Interviewer: How does a small helical binder cover a surface of exposed hydrophobic side chains and backbone groups without stranding polar atoms away from water? That is the problem on this DUF2190 domain-containing protein from Bacillota.

Target: MSISFKGFGEKAATFKAGEGLTAGVPVKAGAGYTAAPCAAGDLFCGVSLNVDGGYAAVQLSGFAVLPYTGTAPSAGYNALAADGSGGVKVLEGGRVLLVVHVDETAKTVGVMM

Starting minibinder: SRLERMFEAMGMDPTIMASMVNTWRTNKYSPEKVREIMDGLRRQGDPDDPDMQAFLDALEEILAELES

The two are predicted to dock like this:
């Protein structure tokens, strides 16, 4: 089991799992404390950590590692949006996040939310 | 390295740790970029989090080396 990096100010909350939500993806908030999967271009409020029994633990702040598609993000501040496939992409108008690390081989980005 | 020991103590995923350590050990980022990342971490991080402080200390050492 891959566990996210501990000790970087991670805060998480429990949400109802929106239809089709899986672990490890960007999520957006819906009505009634629901975490929904994102469509491409959506702004995300957090990242799902697990989904079980109709509920999801969602990381809302702290260090997270996500897959990316498209242009590789660079270290520093990047505007990122959900890519619609469980990761993120660089998109003007996206959520500006501090990128701490980019792995161009694995196609992952470490961000500080 | 100091970064390796720090990340191992935090329980970082071995694949992620290898990638992180390689980036920072090789001084892939310029001093300006390192400073930008450190400032961002200080702004968002919990000042009482010892793991955040350890990472910032390691980055400060890297910055001092790059600027010497």
């Amino acid at each position: 089991m891959s566990i996210s990096f501990k000790g970087f100010g991670e805060k998480a909350a429990t949400f109802k799992a929106g239809e089709g939500l899986t672990a490890g993806v960007p999520v957006k908030a819906g009505a009634g404390y629901t975490a929904a999967p994102c469509a491409a271009g959506d702004l995300f409020c957090g990242v799902s950590l697990n989904v079980d029994g109709g509920y999801a633990a969602v990381q809302l702040s702290g260090f997270a590692v996500l897959p990316y598609t498209g242009t590789a993000p660079s270290a520093g501040y990047n505007a990122l949006a959900a890519d619609g496939s469980g990761g993120v992409k660089v998109l003007e108008g996206g959520r500006v996040l501090l990128v701490v690390h980019v792995d161009e081989t694995a196609k992952t980005v470490g961000v500080m939310m | 390295s100091r970064l390796e020991r720090m990340f191992e103590a935090m329980g970082m995923d071995p694949t992620i740790m290898a990638s992180m350590v390689n980036t920072w050990r090789t001084n892939k980022y310029s001093p300006e970029k390192v400073r930008e990342i450190m400032d961002g971490l200080r702004r968002q991080g919990d000042p009482d989090d010892p793991d955040m402080q350890a990472f910032l200390d390691a980055l400060e050492e890297i910055l001092a080396e790059l600027e010497s």

Designer: All structures and binding changes here are computed, and no measurement confirms them. Each design mutates the parent, meaning the best binder so far.

Interviewer: What happens with p.Ile37Tyr, p.Gly40Tyr and p.Met52Leu?

Designer: The design is predicted to bind far more weakly, and has no reliable pose. In the parent, Ile37 and Gly40 graze the target around Leu98, while Met52 rests on target Phe8 and Met112. The tyrosines may crowd helix 3, but their effect can't be separated from the leucine's.

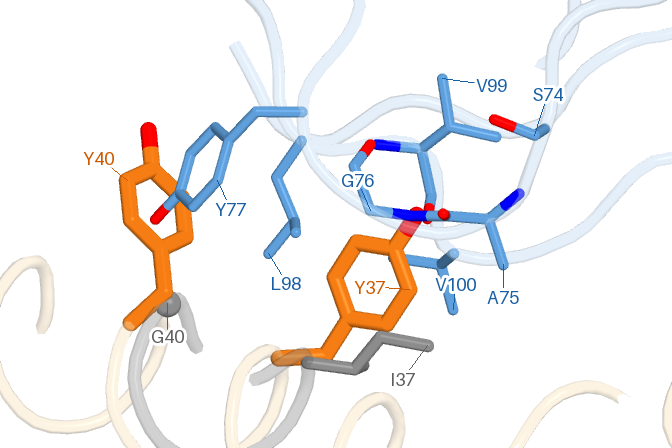
Overlaid on the parent's pose, p.Ile37Tyr and p.Gly40Tyr appear near target Ala75, Tyr77 and Leu98, with old side chains gray, new ones orange and target residues blue. Throughout, dashed lines are the polar contacts of just the one model drawn; some don't hold up in repeat predictions, and the text doesn't count them.

Interviewer: What about p.Glu36Pro?

Designer: It underperforms badly in silico. Glu36 only brushes target Gly76 and Tyr77, yet the mutant cannot be placed confidently. Proline lacks a backbone amide hydrogen, so it probably disrupts helix 3.

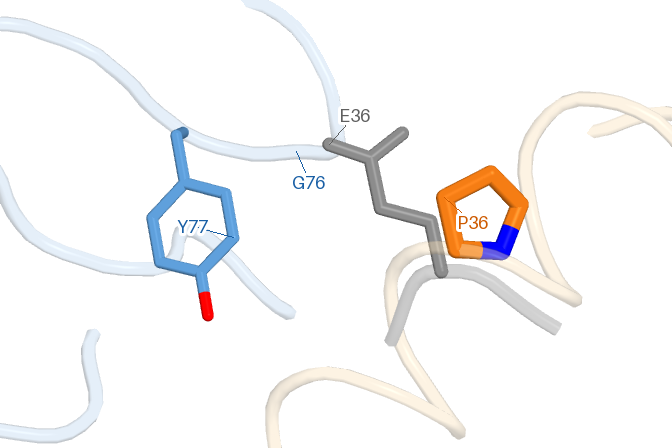
The p.Glu36Pro site is shown beside target Gly76 and Tyr77.

Interviewer: And p.Asp13Ile?

Designer: That is expected to reduce affinity sharply, with no dependable pose. Asp13, in a loop, hardly meets target Ile3, so contacts explain little. Aspartate often caps the start of a helix, and might do so for helix 2.

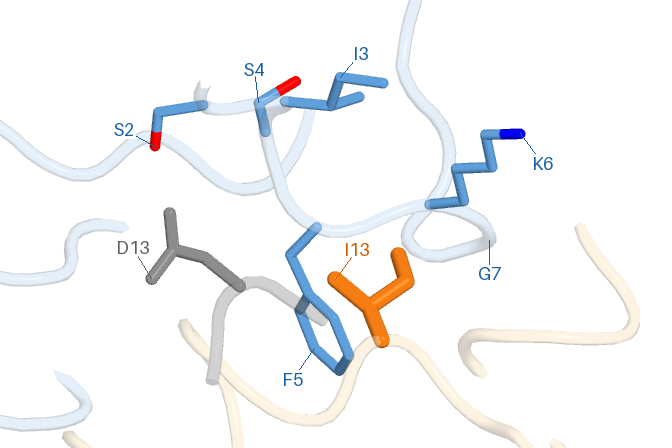
Here p.Asp13Ile is overlaid on the parent's pose near target Ile3 and Phe5.

Interviewer: How does p.Thr23Trp fare?

Designer: It is predicted to bind more tightly and becomes the parent. Thr23, in helix 2, packs against and hydrogen-bonds to target His101. Tryptophan spreads across target Ala75, Val100, His101 and Val102, and hydrogen-bonds to the Val102 backbone. The indole seems to suit this patch by offering both a broad nonpolar face and a donor. The pose shifts: binder Trp24 gains a hydrogen bond to the target's Val100 backbone, though binder Ile16 leaves target Val65.

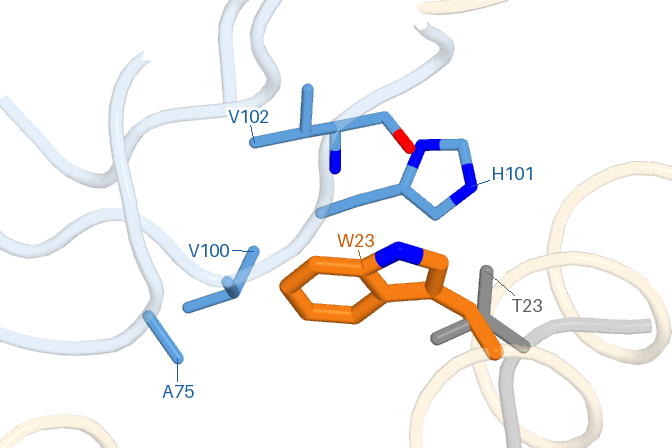
Target Ala75, Val100, His101 and Val102 surround p.Thr23Trp.

Interviewer: What do p.Ile37Val and p.Asp51Gln do together?

Designer: They are expected to enhance affinity, and both are kept. Valine preserves isoleucine's contact with target Leu98, while Gln51, in helix 4, only skims target Phe8, where aspartate packs. The binder resettles, its Tyr29 gaining a hydrogen bond to the target's Ala75 backbone and its Gln44 losing one to the Met112 backbone. Less bulk or less charge might help, but neither mutation is tested alone.

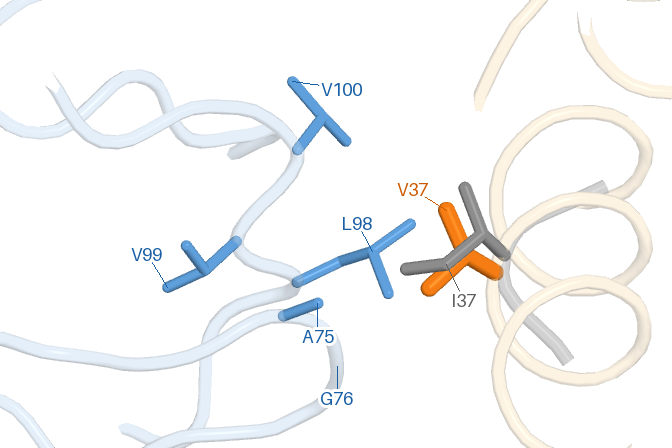
This view shows p.Ile37Val with target Ala75, Leu98 and Val100.

Interviewer: Take p.Ile16Met, p.Asp49Thr and p.Gln51Leu.

Designer: Predicted affinity is essentially unchanged, so the parent stays. Leu51 sits against target Phe5 and Phe8 more closely than glutamine, and Thr49 keeps aspartate's contact with target Gly7. However, Met16 gives up isoleucine's packing on target Ile3 and Phe5, and binder Arg43 loses its hydrogen bond to target Tyr77. Gains and losses may cancel.

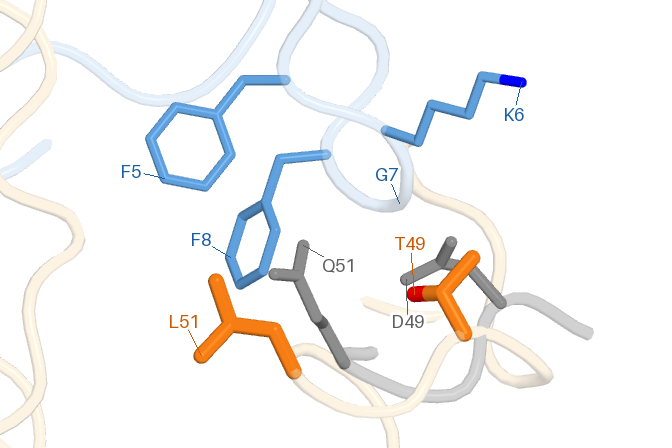
Both p.Gln51Leu and p.Asp49Thr are drawn along target Phe5 to Phe8.

Interviewer: What of p.Glu36Leu, p.Leu41Val and p.Gln44Phe?

Designer: Much weaker binding is predicted. The parent's Glu36 lies against target Tyr77, Leu41 against target Leu98, Val100 and Met112, and Gln44 against that same methionine. In the shifted pose, Leu36 has no stable contact, and Val41 and Phe44 scarcely reach the target. Hydrophobicity apparently cannot replace fit along helix 3.

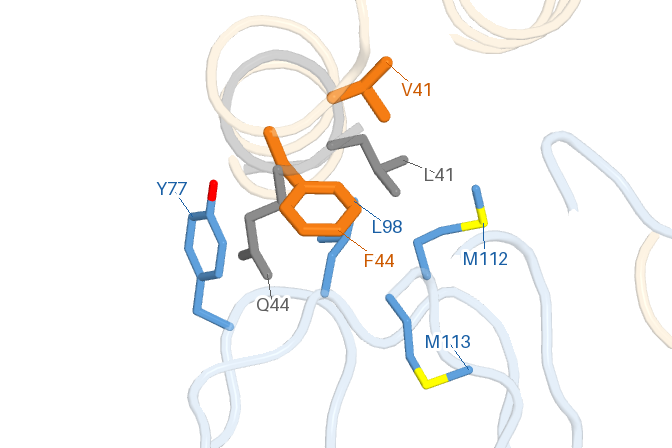
With the parent overlaid on the new pose, p.Gln44Phe and p.Leu41Val appear near target Tyr77, Leu98 and Met112.

Interviewer: And p.Gln44Leu with p.Gln51Arg?

Designer: The pair underperforms in silico. Leu44 keeps glutamine's contact with target Met112 and adds Leu98, while Arg51, like glutamine, only grazes the target's Lys6 to Phe8 loop. The contacts don't explain the decline, though a positive charge near that lysine could be unfavorable.

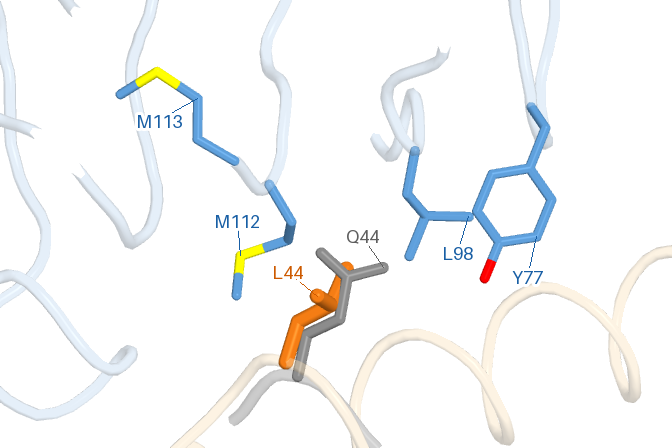
Target Tyr77, Leu98 and Met112 frame p.Gln44Leu.

Interviewer: What follows from p.Trp23Thr and p.Val37Ile?

Designer: These reversions are expected to reduce affinity greatly. Of tryptophan's partners on the target, threonine retains only His101, and Ile37 touches target Leu98 more loosely than valine. Binder Tyr29 also loses its hydrogen bond to target Ala75. Removing the indole probably matters, given its earlier effect alone.

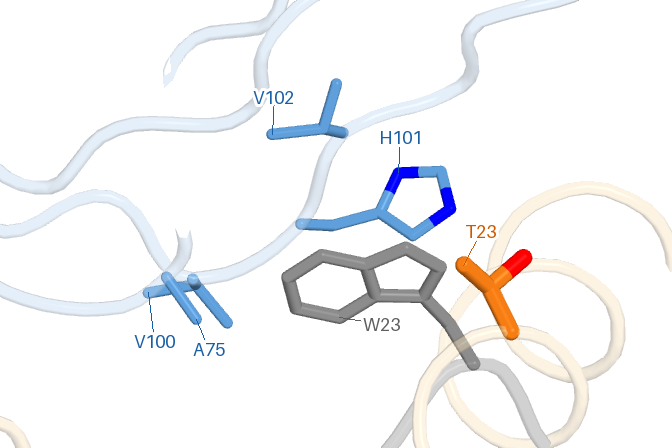
Here p.Trp23Thr is seen against target Ala75 and Val100 to Val102.

Interviewer: How about p.Arg43Tyr and p.Gly45Phe?

Designer: In silico, that design underperforms by a wide margin. Tyr43 forfeits arginine's hydrogen bond to target Tyr77. Phe45 reaches target Phe8, Gly9, Gly62 and Met112, where glycine barely meets Met112, but the pose moves and binder Leu41 leaves target Val100. The new ring may displace existing packing, or the loop may need glycine's flexibility.

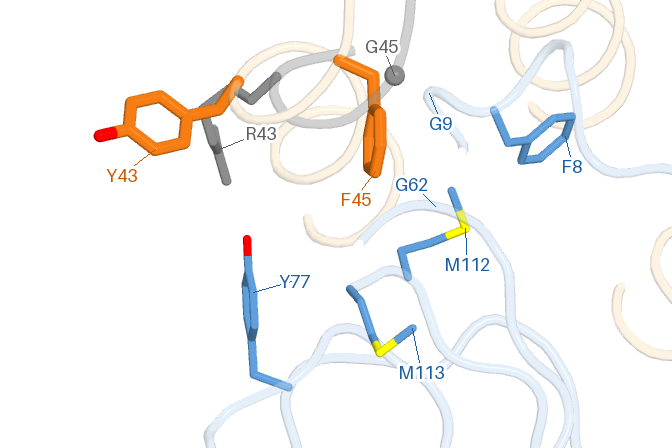
The view covers p.Gly45Phe and p.Arg43Tyr with target Phe8, Tyr77 and Met112.

Interviewer: What about p.Glu36Arg, p.Arg43Lys and p.Asp49Phe?

Designer: Predicted binding is far weaker, and no trustworthy pose emerges. The parent's Glu36 and Arg43 both engage target Tyr77, and Asp49 lies on target Gly7. A reversed charge, a lost guanidinium group or a bulky ring in the loop could each be responsible.

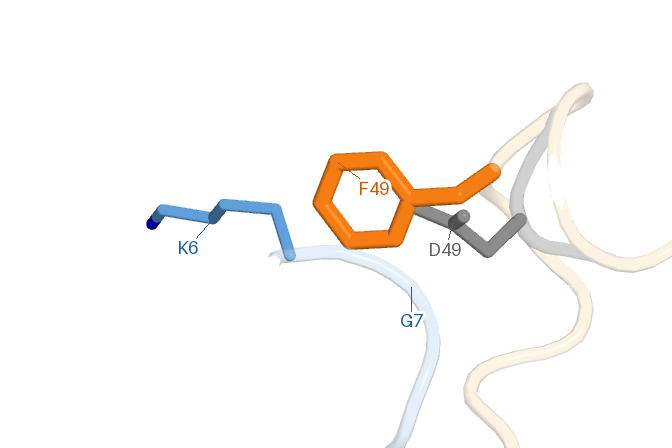
Target Lys6 and Gly7 are drawn beside p.Asp49Phe.

Interviewer: And p.Trp23Gln with p.Asp49Asn?

Designer: A large reduction in affinity is expected. Gln23 hydrogen-bonds to target His101 but loses tryptophan's packing and its bond to the target's Val102 backbone. Asn49 keeps aspartate's contact with target Gly7. This suggests that a donor without the ring is insufficient at position 23.

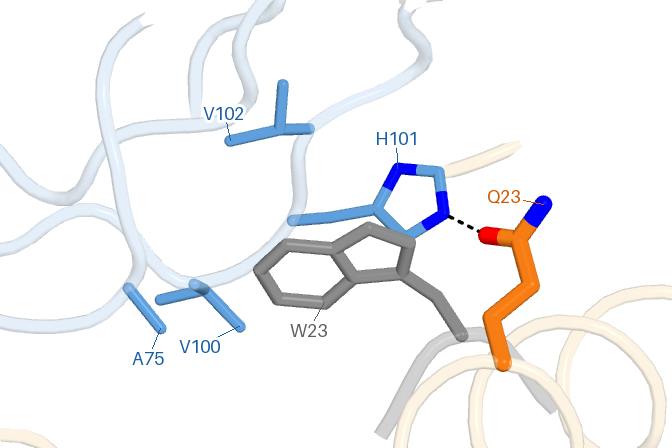
This close-up places p.Trp23Gln among target Ala75, Val100, His101 and Val102.

Interviewer: What does p.Leu41Lys do?

Designer: It is predicted to bind much more weakly, with no convincing pose. Leucine nestles among target Leu98, Val100 and Met112. Lysine would presumably bury a charge there, paying to shed water without finding a partner.

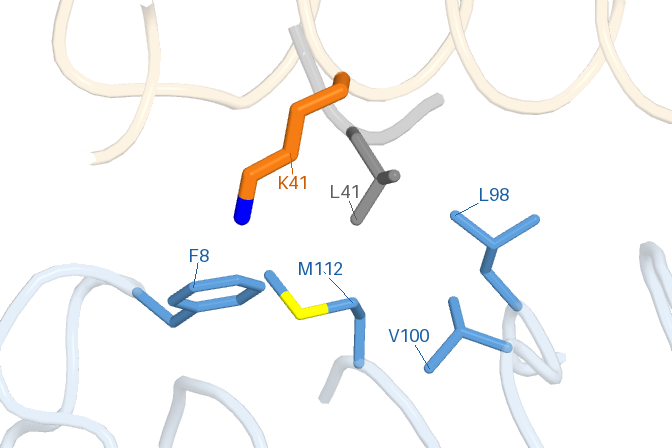
Overlaid on the parent's pose, p.Leu41Lys is shown with target Phe8, Leu98, Val100 and Met112.

Interviewer: Consider p.Leu3Tyr, p.Pro14Glu and p.Asn27Lys.

Designer: This design outperforms the parent in silico and replaces it. None of the old side chains holds a lasting target contact, nor do Tyr3 and Glu14. Lys27, in helix 2, forms a salt bridge with target Glu104. Binder Met6 also gains target Ala57, and binder Met10 gains target Glu10 and Leu49. The charge pair plausibly helps, but the credit belongs to the set.

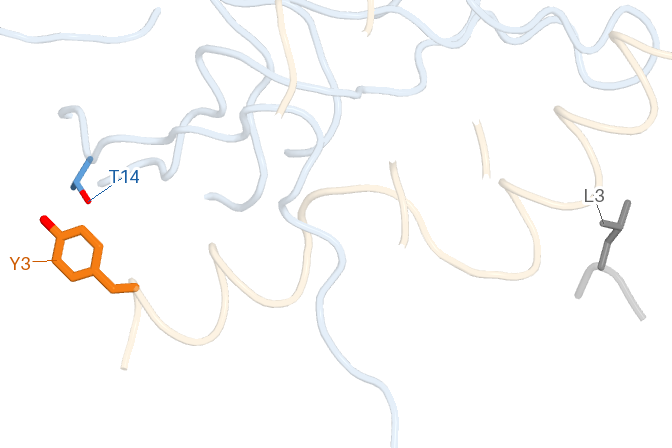
With the parent overlaid on the new pose, p.Leu3Tyr appears near target Thr14.

Interviewer: What happens with p.Arg2Glu, p.Trp24Tyr and p.Gln44Met?

Designer: They are expected to reduce affinity. Glu2 loses arginine's hydrogen bond to the target's Asp52 backbone, and binder Met6 and Met10 shed contacts. Tyr24 preserves tryptophan's interactions with target Ala75 and Val100, while Met44 adds target Leu98 to glutamine's Met112 contact. Loosening around helix 1 may outweigh that addition.

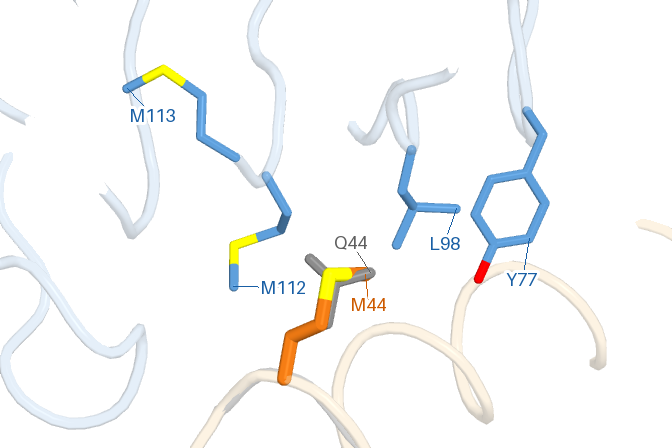
Here p.Gln44Met is drawn with target Tyr77, Leu98 and Met112.

Interviewer: And p.Arg5Ala, p.Trp23Thr and p.Gln51Asp?

Designer: The design is predicted to bind more weakly. Ala5 loses arginine's salt bridge with target Asp52. Thr23 meets only target His101, leaving tryptophan's other partners, and binder Trp24 and Leu41 stop packing on target Val100. Asp51, like glutamine, makes only glancing contact. The lost charge pair and indole could both contribute.

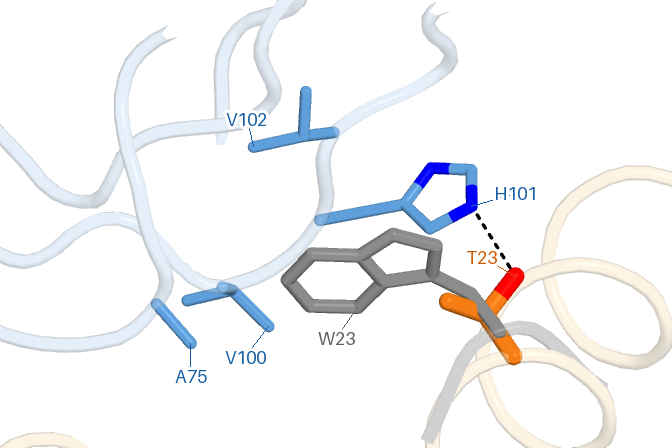
Target Ala75, Val100, His101 and Val102 are shown around p.Trp23Thr.

Interviewer: Which design comes out best overall?

Designer: The one carrying p.Leu3Tyr, p.Pro14Glu, p.Thr23Trp, p.Asn27Lys, p.Ile37Val and p.Asp51Gln. It far outperforms the starting binder in silico, with a confidently modelled interface.

Final sequence: SRYERMFEAMGMDETIMASMVNWWRTKKYSPEKVREVMDGLRRQGDPDDPQMQAFLDALEEILAELES

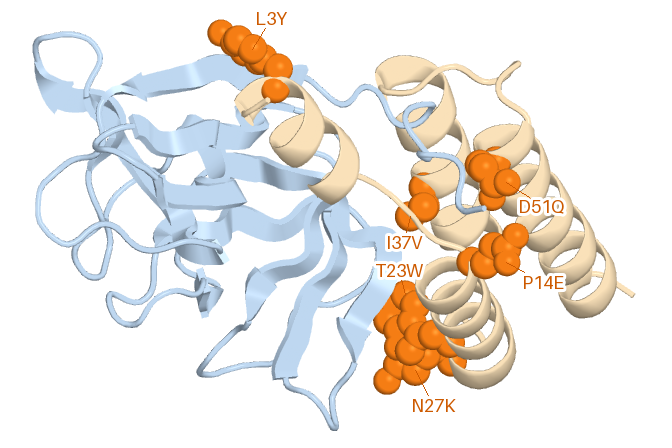
The whole final complex shows the target in pale blue, the binder in pale orange and side chains differing from the start as orange spheres.

Interviewer: So what does this target want from a binder?

Designer: The predictions favor nonpolar packing, supported by backbone hydrogen bonds. The clearest preferences are for binder Trp23, spanning target Ala75 and Val100 to Val102, and binder Leu41, against target Phe8, Val100 and Met112. Binder Met20 and Trp24 also cover target Val100, while binder Met12, Met17, Met52 and Phe55 gather around target Phe8.

Around that core, the models favor complementary polar groups, though these are never tested singly: binder Arg2 and Arg5 at target Asp52, binder Lys27 at target Glu104, and binder Arg43 at target Tyr77.

On the binder, they argue against a charge at 41, smaller polar residues at 23, proline at 36 and isoleucine in place of Asp13. Designs adding aromatic bulk at 37, 40, 43, 44, 45 or 49 also fare poorly, always alongside other mutations. Extra contacts appear useful only when the existing fit survives.